The target is molybdopterin synthase sulfur carrier subunit from Bacteroidota, possibly shown here as a single domain.

Target sequence: MKVCVKYFGMIAESAGKIEEVLELEQGLSIKELKDQQLKKYQIRDAESVQIAVNQNLDNEVELKDGDEVAFLPPFAGG

Starting antibody, VH then VL, each chain numbered sequentially from its first residue: VH: QVQLQQPGSELVRPGASVKLSCKASGYDFTDTWLHWVKQRPGQGLEWIGNIFVSLALKNYNEKFKRKATLTVDTSSNTAYMELSSLTSEDSAVYFCTVEALKYWGQGTSVTVSS VL: DVVMTQTPLSLPVSLGDQASISCRSSQSLDDSDGNTGLHWYLQKPGQSPKLLIYKVSNRESGVPDRFSGSGSGTDFTLKISRVEAEDLGVYFCSQTYKNTRTFGGGTKLEIK

Backbone model:
Amino acid sequence: MKVCVKYFGMIAESAGKIEEVLELEQGLSIKELKDQQLKKYQIRDAESVQIAVNQNLDNEVELKDGDEVAFLPPFAGG
Amino acid sequence: QVQLQQPGSELVRPGASVKLSCKASGYDFTDTWLHWVKQRPGQGLEWIGNIFVSLALKNYNEKFKRKATLTVDTSSNTAYMELSSLTSEDSAVYFCTVEALKYWGQGTSVTVSS
Amino acid sequence: DVVMTQTPLSLPVSLGDQASISCRSSQSLDDSDGNTGLHWYLQKPGQSPKLLIYKVSNRESGVPDRFSGSGSGTDFTLKISRVEAEDLGVYFCSQTYKNTRTFGGGTKLEIK
Repeated sequence: MKVCVKYFGMIAESAGKIEEVLELEQGLSIKELKDQQLKKYQIRDAESVQIAVNQNLDNEVELKDGDEVAFLPPFAGG
Repeated sequence: QVQLQQPGSELVRPGASVKLSCKASGYDFTDTWLHWVKQRPGQGLEWIGNIFVSLALKNYNEKFKRKATLTVDTSSNTAYMELSSLTSEDSAVYFCTVEALKYWGQGTSVTVSS
Repeated sequence: DVVMTQTPLSLPVSLGDQASISCRSSQSLDDSDGNTGLHWYLQKPGQSPKLLIYKVSNRESGVPDRFSGSGSGTDFTLKISRVEAEDLGVYFCSQTYKNTRTFGGGTKLEIK
């Protein structure tokens, strides 16, 4: 499945990009996607990064083909 | 540098609504979280919620989900909080704050009076 | 919800005294990344809160070195080595564990 990932604030600075399209295995969870991308770009304070899927902060929805996934900076930066 | 301008006071009637403003300058308003915090006189601080400005994405403290509505106007660099169905329990100072609660507005004193 | 408990509620001191303020959380604030979202604020009468210490022990720019923070897990302390008149006011701890926010009830630092 293909998803569009968008990065905001200091996450975009560390990733060196504001967005990318990823091809993911079917059934990859939102948590797994979060963990892999934050590790890939060496983002600190990873547990405080919030994820929105299709502009919704409720993460009980499974990822689907064509989803837009936003990585939002921590509330408590620093 | 970072500035958050809030009106000093609002006097409102019970059962009405009030829309509080927070005008931001001196930083990138669109790519950040803006928070609202309540303080009753002589009391502690309560986090109401926040909004991620560019996406208008909101988190609310459960206590305030039916009381507060957060919005933004990016063309004027202004965040808003509307408080509905006002009671005496809503009489407080309301702060906006940014940069992980580092920079604070001066607060708006809301008085709910019959 | 993470409950933050501050002690004491009132701390009368003489100028030049050492002061110590305790903040305890209802659950550990340590995350798996080694970050601890425990912060300290000072609020003077008629003013907004001002950040003093972030992430347990880091002084914010312009905060005098007589302020120090320590602790881990559920137990945290703010110390003032020599209290000055400008230090008087109400101190709050706050937590930011996993994007939640709660504050301690405050400690009023005041002259005897």

The structures here are models, and every statement about binding is a prediction drawn from them, not a measurement.

Let's start in CDR-H3 with a single mutation, VH A100→K. By the model's reckoning, this mutant is about as good a binder as the starting design, so the starting design remains the running best. A100 is a small residue resting against the target's A76 and G77. Lysine reaches G77 and G78 instead, and lets go of A76. The likely reading is a trade: a longer side chain finds new contacts but gives up an old one.

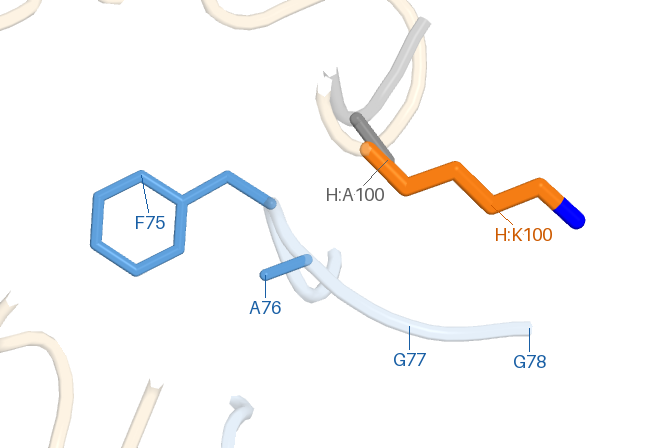
VH A100→K beside the target's F75, A76, G77 and G78, with the old side chain in gray, the new one in orange and the target in blue. In every panel, a dashed line is a polar contact in that particular model; the text counts only contacts that most of the models share.

The next mutant carries three mutations: VH S54→P + VH L55→M + VL N35→K. Provided all three are present, the binder's hold on the target is predicted to loosen, and by a large margin. The running best is unchanged. In that design, L55 in CDR-H2 packs against the target's F8, and S54 beside it only grazes the same phenylalanine. Over in CDR-L1, N35 just brushes the target's D45. The model can't place the mutant reliably, so we have no new contacts to read. Proline is the natural suspect, because it restricts the backbone of a loop, but nothing here separates it from its two companions.

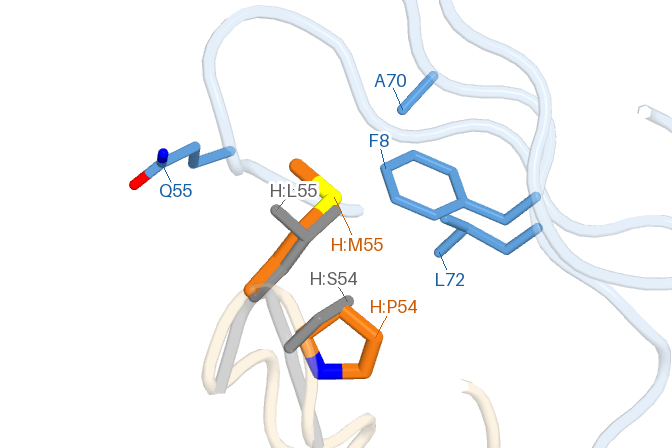
VH S54→P and L55→M in CDR-H2, near the target's F8, Q55, A70 and L72.

Now another triple: VH L55→F + VH A100→W + VL D33→N. Binding was evaluated for this combination, which is predicted to hurt it badly, so we stay with the starting design. Before the change, L55 packs on the target's F8, A100 sits on A76 and G77, and the side chain of VL D33 hydrogen-bonds to the backbone of the target's A46 and E47. Again there is no trustworthy pose afterwards. Sheer size may matter, since tryptophan is far bulkier than the alanine it replaces, but the three mutations came together and the blame can't be assigned.

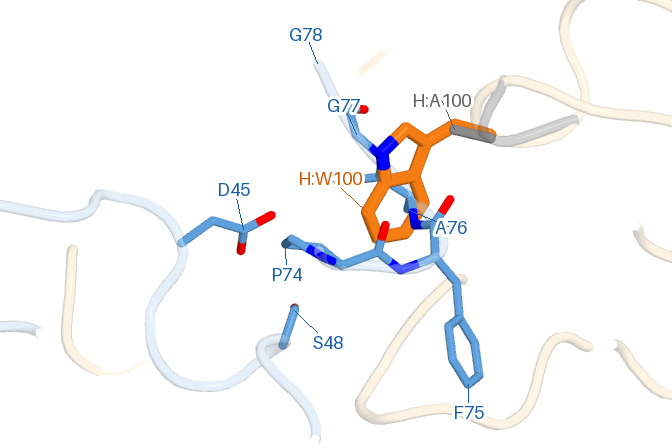
VH A100→W laid onto the earlier design's pose, near the target's D45, S48, P74, F75, A76, G77 and G78.

Three more at once: VH H35→F + VH L57→Q + VL K55→R. By the model's reckoning, this mutant is a far weaker binder than the running best, which therefore stands. H35 packs on the target's F75. VH L57 meets the target's own L57, along with Q55. VL K55 lies against G78. The new pose is too uncertain to interpret. If I had to suspect one mutation, it would be L57→Q, which puts a polar side chain where leucine had been meeting leucine. That is an inference, and the other two could share the cost.

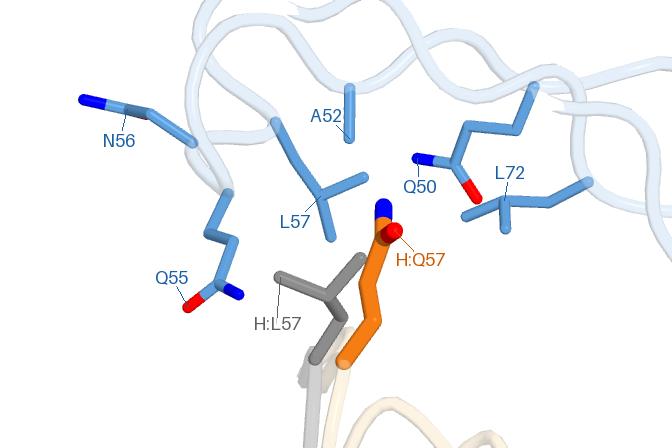
VH L57→Q laid onto the earlier design's pose, near the target's Q50, A52, Q55, N56, L57 and L72.

Next, VH S54→A + VH A100→K + VL G37→N. Provided these three are present, the binder's hold on the target is expected to tighten. This mutant becomes the running best, and all three mutations are carried forward. A54 now packs on the target's F8, which S54 only grazed. K100 lies along F75, G77 and G78, and its side chain hydrogen-bonds to the backbone of G78. N37 lightly touches A76, where glycine made no steady contact. Elsewhere, VL H39 packs on G77 and the side chain of VL T96 hydrogen-bonds to that glycine's backbone. Remember that A100→K alone came out about even, so the gain probably needs the other mutations, or the combination.

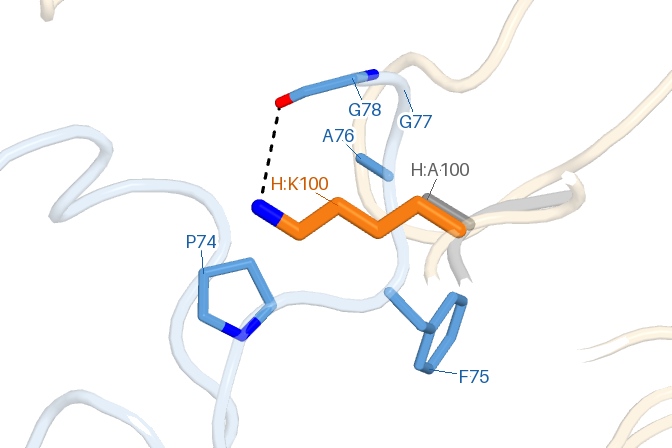
VH A100→K in the triple mutant, near the target's P74, F75, A76, G77 and G78.

From that new background we take one mutation in CDR-H2, VH K58→I. Binding was evaluated for it, and the mutation is predicted to help. It joins the running best. The contacts don't tell us why. K58 merely grazes the target's L57, and so does I58. The model even loses two contacts in the light chain, H39 packing on G77 and the T96 hydrogen bond to G77's backbone. So take the result as an isolated gain without a visible cause.

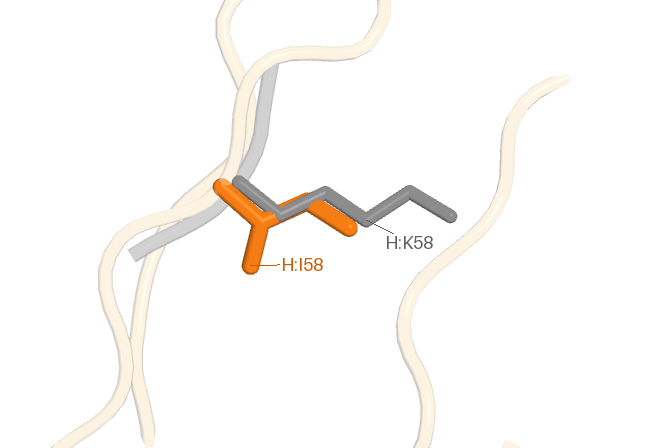
VH K58→I in CDR-H2, where no target residue is close enough to be drawn.

Staying in CDR-H2, consider VH F52→Y. By the model's reckoning, this mutant is a weaker binder than the running best, so F52 stays. F52 packs on the target's F8, L72 and P73, and tyrosine packs on the same three. What differs is a hydroxyl group. Perhaps that added polarity is poorly suited to such a greasy patch, though the contact list itself shows no loss.

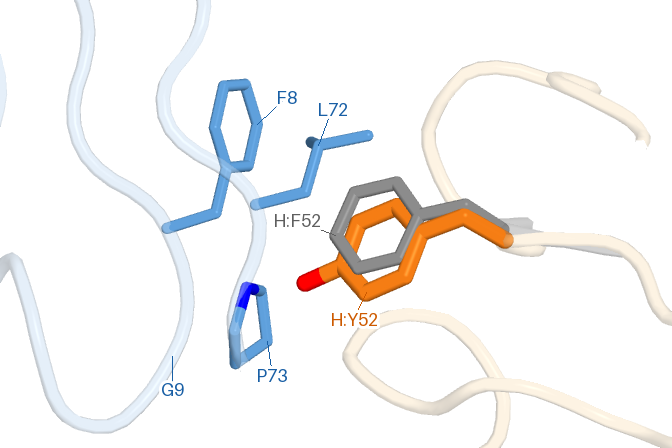
VH F52→Y near the target's F8, G9, L72 and P73.

The same position appears again in VH F52→M + VL S32→A + VL N99→V. Provided these are present, the binder's hold on the target is predicted to loosen greatly. None is kept. M52 still touches F8, L72 and P73. VL S32 had a side-chain hydrogen bond to the target's E47; A32 has only a backbone one. VL N99 had packed on S48 and F75, with its side chain hydrogen-bonding to S48's backbone, while V99 keeps only F75. VL D31 also now packs against the acidic E47. Lost polar contacts may contribute, but the triple can't tell us which mutation matters most.

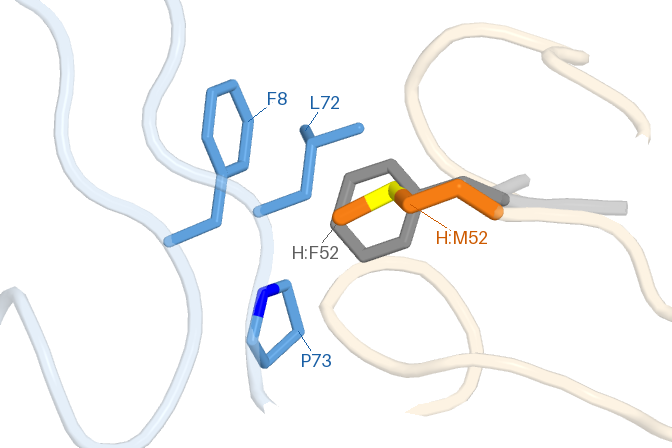
VH F52→M near the target's F8, L72 and P73.

Here is another version: VH F52→W + VL D33→E + VL N99→L. Binding was evaluated for this trio, which is predicted to hurt it, less severely than the previous one. The running best holds. W52 covers the same F8, L72 and P73. E33 keeps the hydrogen bonds to the backbone of D45 and A46, adds packing on A46, and still places a negative charge close to D45. L99 gives up S48 and packs on Q50 and F75. The loss of N99's hydrogen bond is one plausible cost, but it isn't isolated.

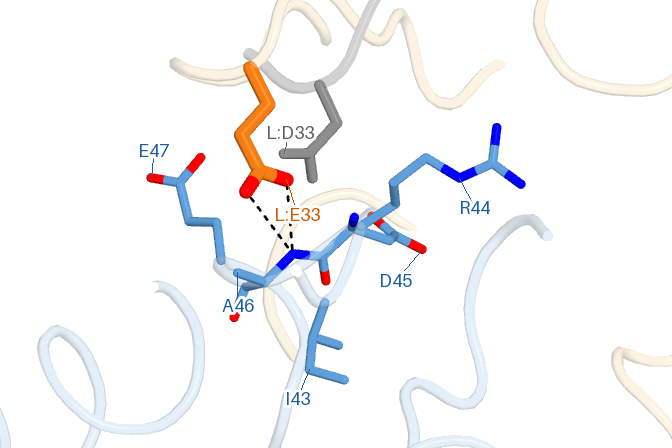
VL D33→E near the target's I43, R44, D45, A46 and E47.

Now three light-chain mutations: VL D31→N + VL N35→I + VL R101→V. By the model's reckoning, this mutant is a stronger binder than the running best, so it takes over with all three mutations. D31 had been a negative charge close to the target's D45. N31 hydrogen-bonds to D45 and packs on E47. I35 packs on D45, where N35 had hydrogen-bonded. V101 only grazes F75, which R101 had packed against. N37 gains hydrogen bonds to D45 and S48, while N99 loses its bond to S48's backbone. Removing a like charge near D45 is a sensible explanation, but the credit still belongs to the group.

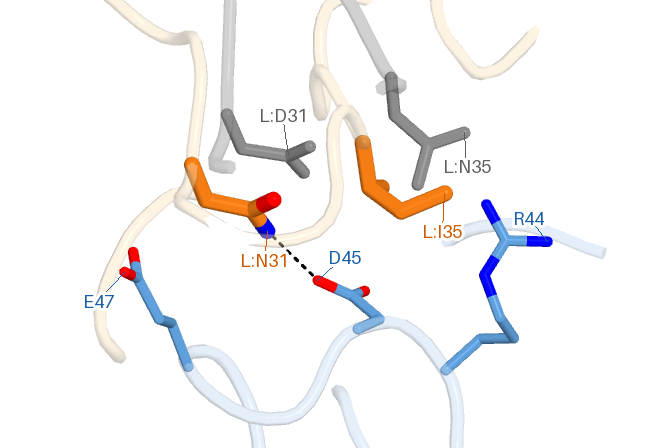
VL D31→N and N35→I near the target's R44, D45 and E47.

Back to the heavy chain, with VH N50→L + VH A54→V + VH L55→P. Provided this trio is present, the binder's hold on the target is predicted to loosen greatly, and the running best stays put. Locally, little seems to change: L50 still packs on F75, V54 still grazes F8 and P55 still packs on F8. W33 and L57 even pick up greasy contacts with L57 and L72 of the target, respectively. But hydrogen bonds disappear elsewhere: VH N59 to Q50, VL D33 to the backbone of D45, and VL N37 to D45. A proline-strained loop could be behind this, though the trio doesn't prove it.

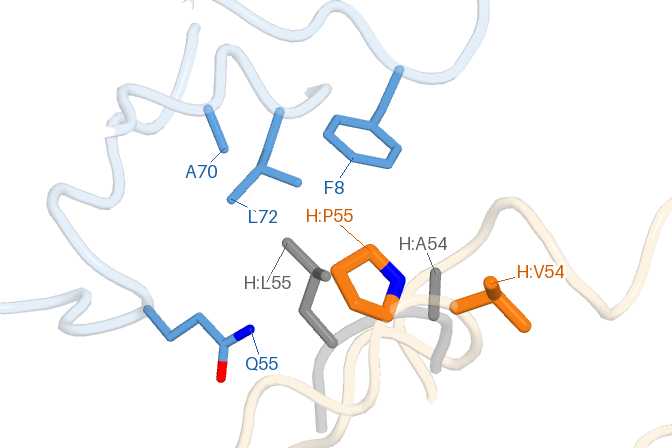
VH A54→V and L55→P near the target's F8, Q55, A70 and L72.

One mutation now, VH F52→S. Binding was evaluated for it, and the mutation is predicted to hurt badly. F52 stays again. The phenylalanine packs on F8, L72 and P73; with serine, the model gives no dependable pose. Serine is small and polar, so it probably can't fill the space or cover that greasy surface. Here no companion mutation confuses the picture.

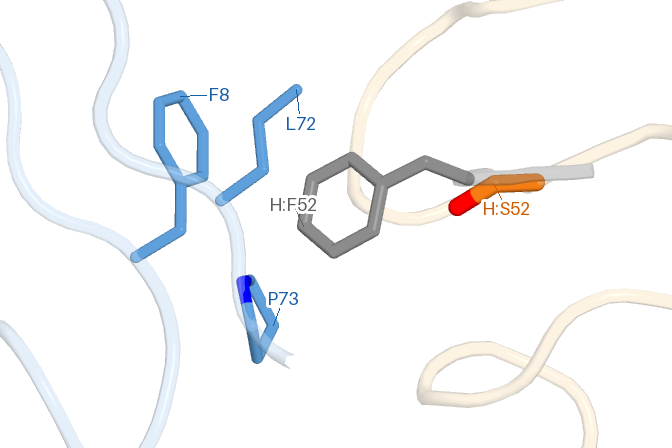
VH F52→S near the target's F8, L72 and P73.

In CDR-L3, look at VL N99→V by itself. By the model's reckoning, this mutant is about as good a binder as the running best, and it isn't carried forward. Asparagine and valine both pack on the target's Q50 and F75. V101 gains packing on F75, while N37 loses its hydrogen bond to S48. In this background N99 no longer bonds to S48's backbone, which may be why valine costs so little.

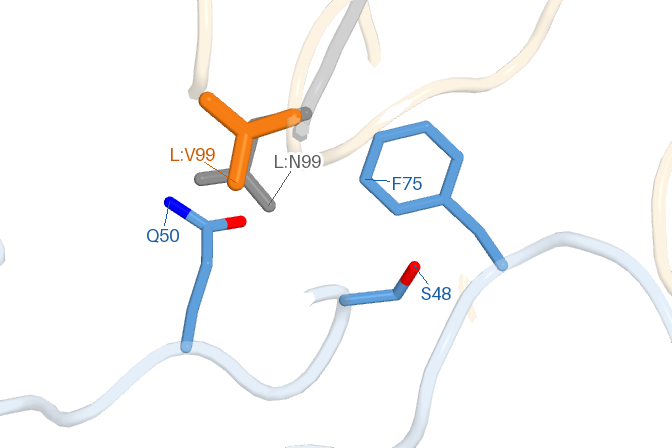
VL N99→V near the target's S48, Q50 and F75.

Next, VH N59→I + VL D33→L + VL T96→L. Provided these are present, the binder's hold on the target is predicted to loosen greatly, so the running best remains. I59 packs on the target's L57 but loses N59's hydrogen bond to Q50. L33 packs on R44 and D45 but loses D33's hydrogen bonds to the backbone of D45 and A46. L96 adds F75 to the A76 contact. N37 also loses its bond to S48. Greasy contact seems a poor substitute for those polar bonds, although the three mutations aren't separated.

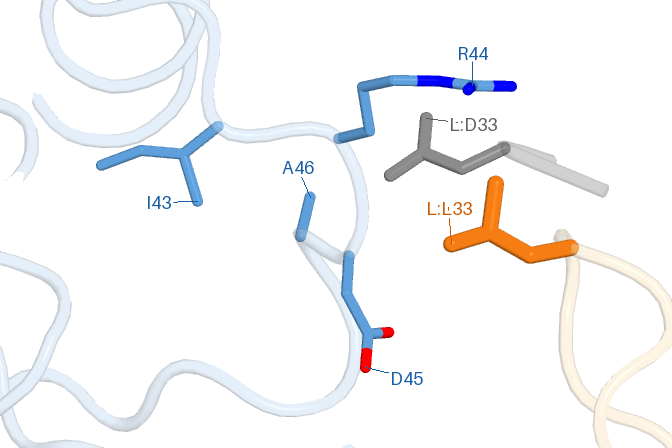
VL D33→L near the target's I43, R44, D45 and A46.

We return to CDR-H3 with VH K100→R. Binding was evaluated for this mutation, which is predicted neither to help nor to hurt, so K100 is retained. Both side chains pack on F75, A76 and G77, and arginine's model adds a backbone-to-backbone hydrogen bond with G77. Both are long and positively charged, which probably explains the similar outcome.

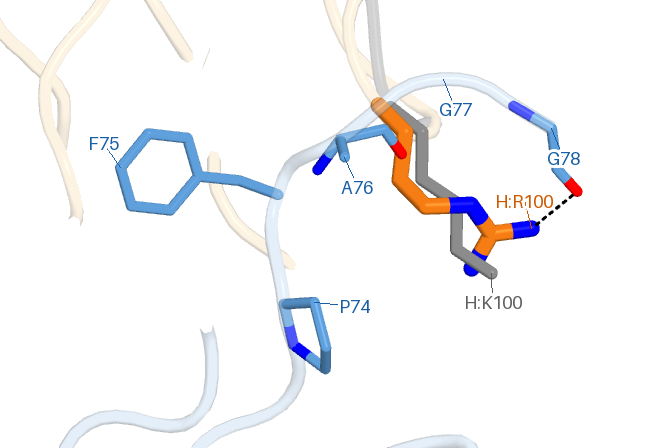
VH K100→R near the target's P74, F75, A76, G77 and G78.

That was the last mutant. The overall best carries VH S54→A, K58→I and A100→K, plus VL D31→N, N35→I, G37→N and R101→V. It is predicted to bind far better than the starting design.

Final design, VH then VL: VH: QVQLQQPGSELVRPGASVKLSCKASGYDFTDTWLHWVKQRPGQGLEWIGNIFVALALINYNEKFKRKATLTVDTSSNTAYMELSSLTSEDSAVYFCTVEKLKYWGQGTSVTVSS VL: DVVMTQTPLSLPVSLGDQASISCRSSQSLDNSDGITNLHWYLQKPGQSPKLLIYKVSNRESGVPDRFSGSGSGTDFTLKISRVEAEDLGVYFCSQTYKNTVTFGGGTKLEIK

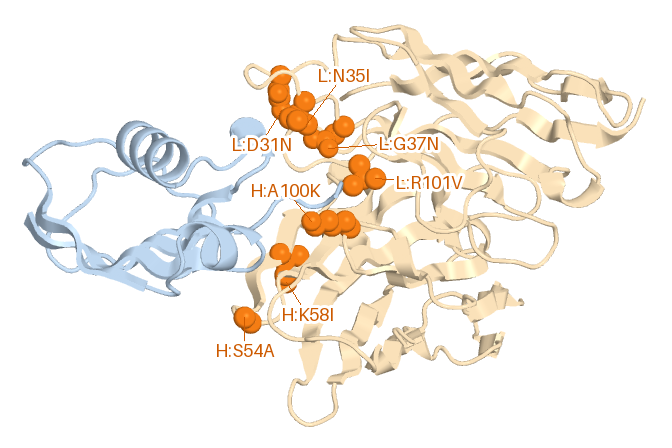
The whole final complex, with the target in pale blue, the binder in pale orange and the side chains that differ from the start as orange spheres.

So what does this target want from a binder? The predictions favor phenylalanine at VH 52, against the greasy patch of F8, L72 and P73. Tyrosine and serine each cost binding alone; methionine and tryptophan appear only in weaker combinations. Nearby, they favor alanine at VH 54 and isoleucine at VH 58, the latter without a clear contact reason. Be wary of proline at VH 54 or 55, and of a polar replacement for VH L57, though none was tested alone.

Around the target's acidic D45 and E47, the best design has asparagine at VL 31 and isoleucine at VL 35. Avoiding extra negative charge there is sensible, but VL D33 is an instructive exception: its side chain hydrogen-bonds to the target's backbone, and every mutant replacing it is predicted to be weaker, always with companions.

Along the tail from F75 to G78, a long, positive side chain at VH 100 fits well, with lysine and arginine about equal. Tryptophan there appears only in a much weaker combination. VL 99 tolerates asparagine or valine in the best background. Keep VH N59 for its hydrogen bond to Q50 unless a single mutation shows it can be spared.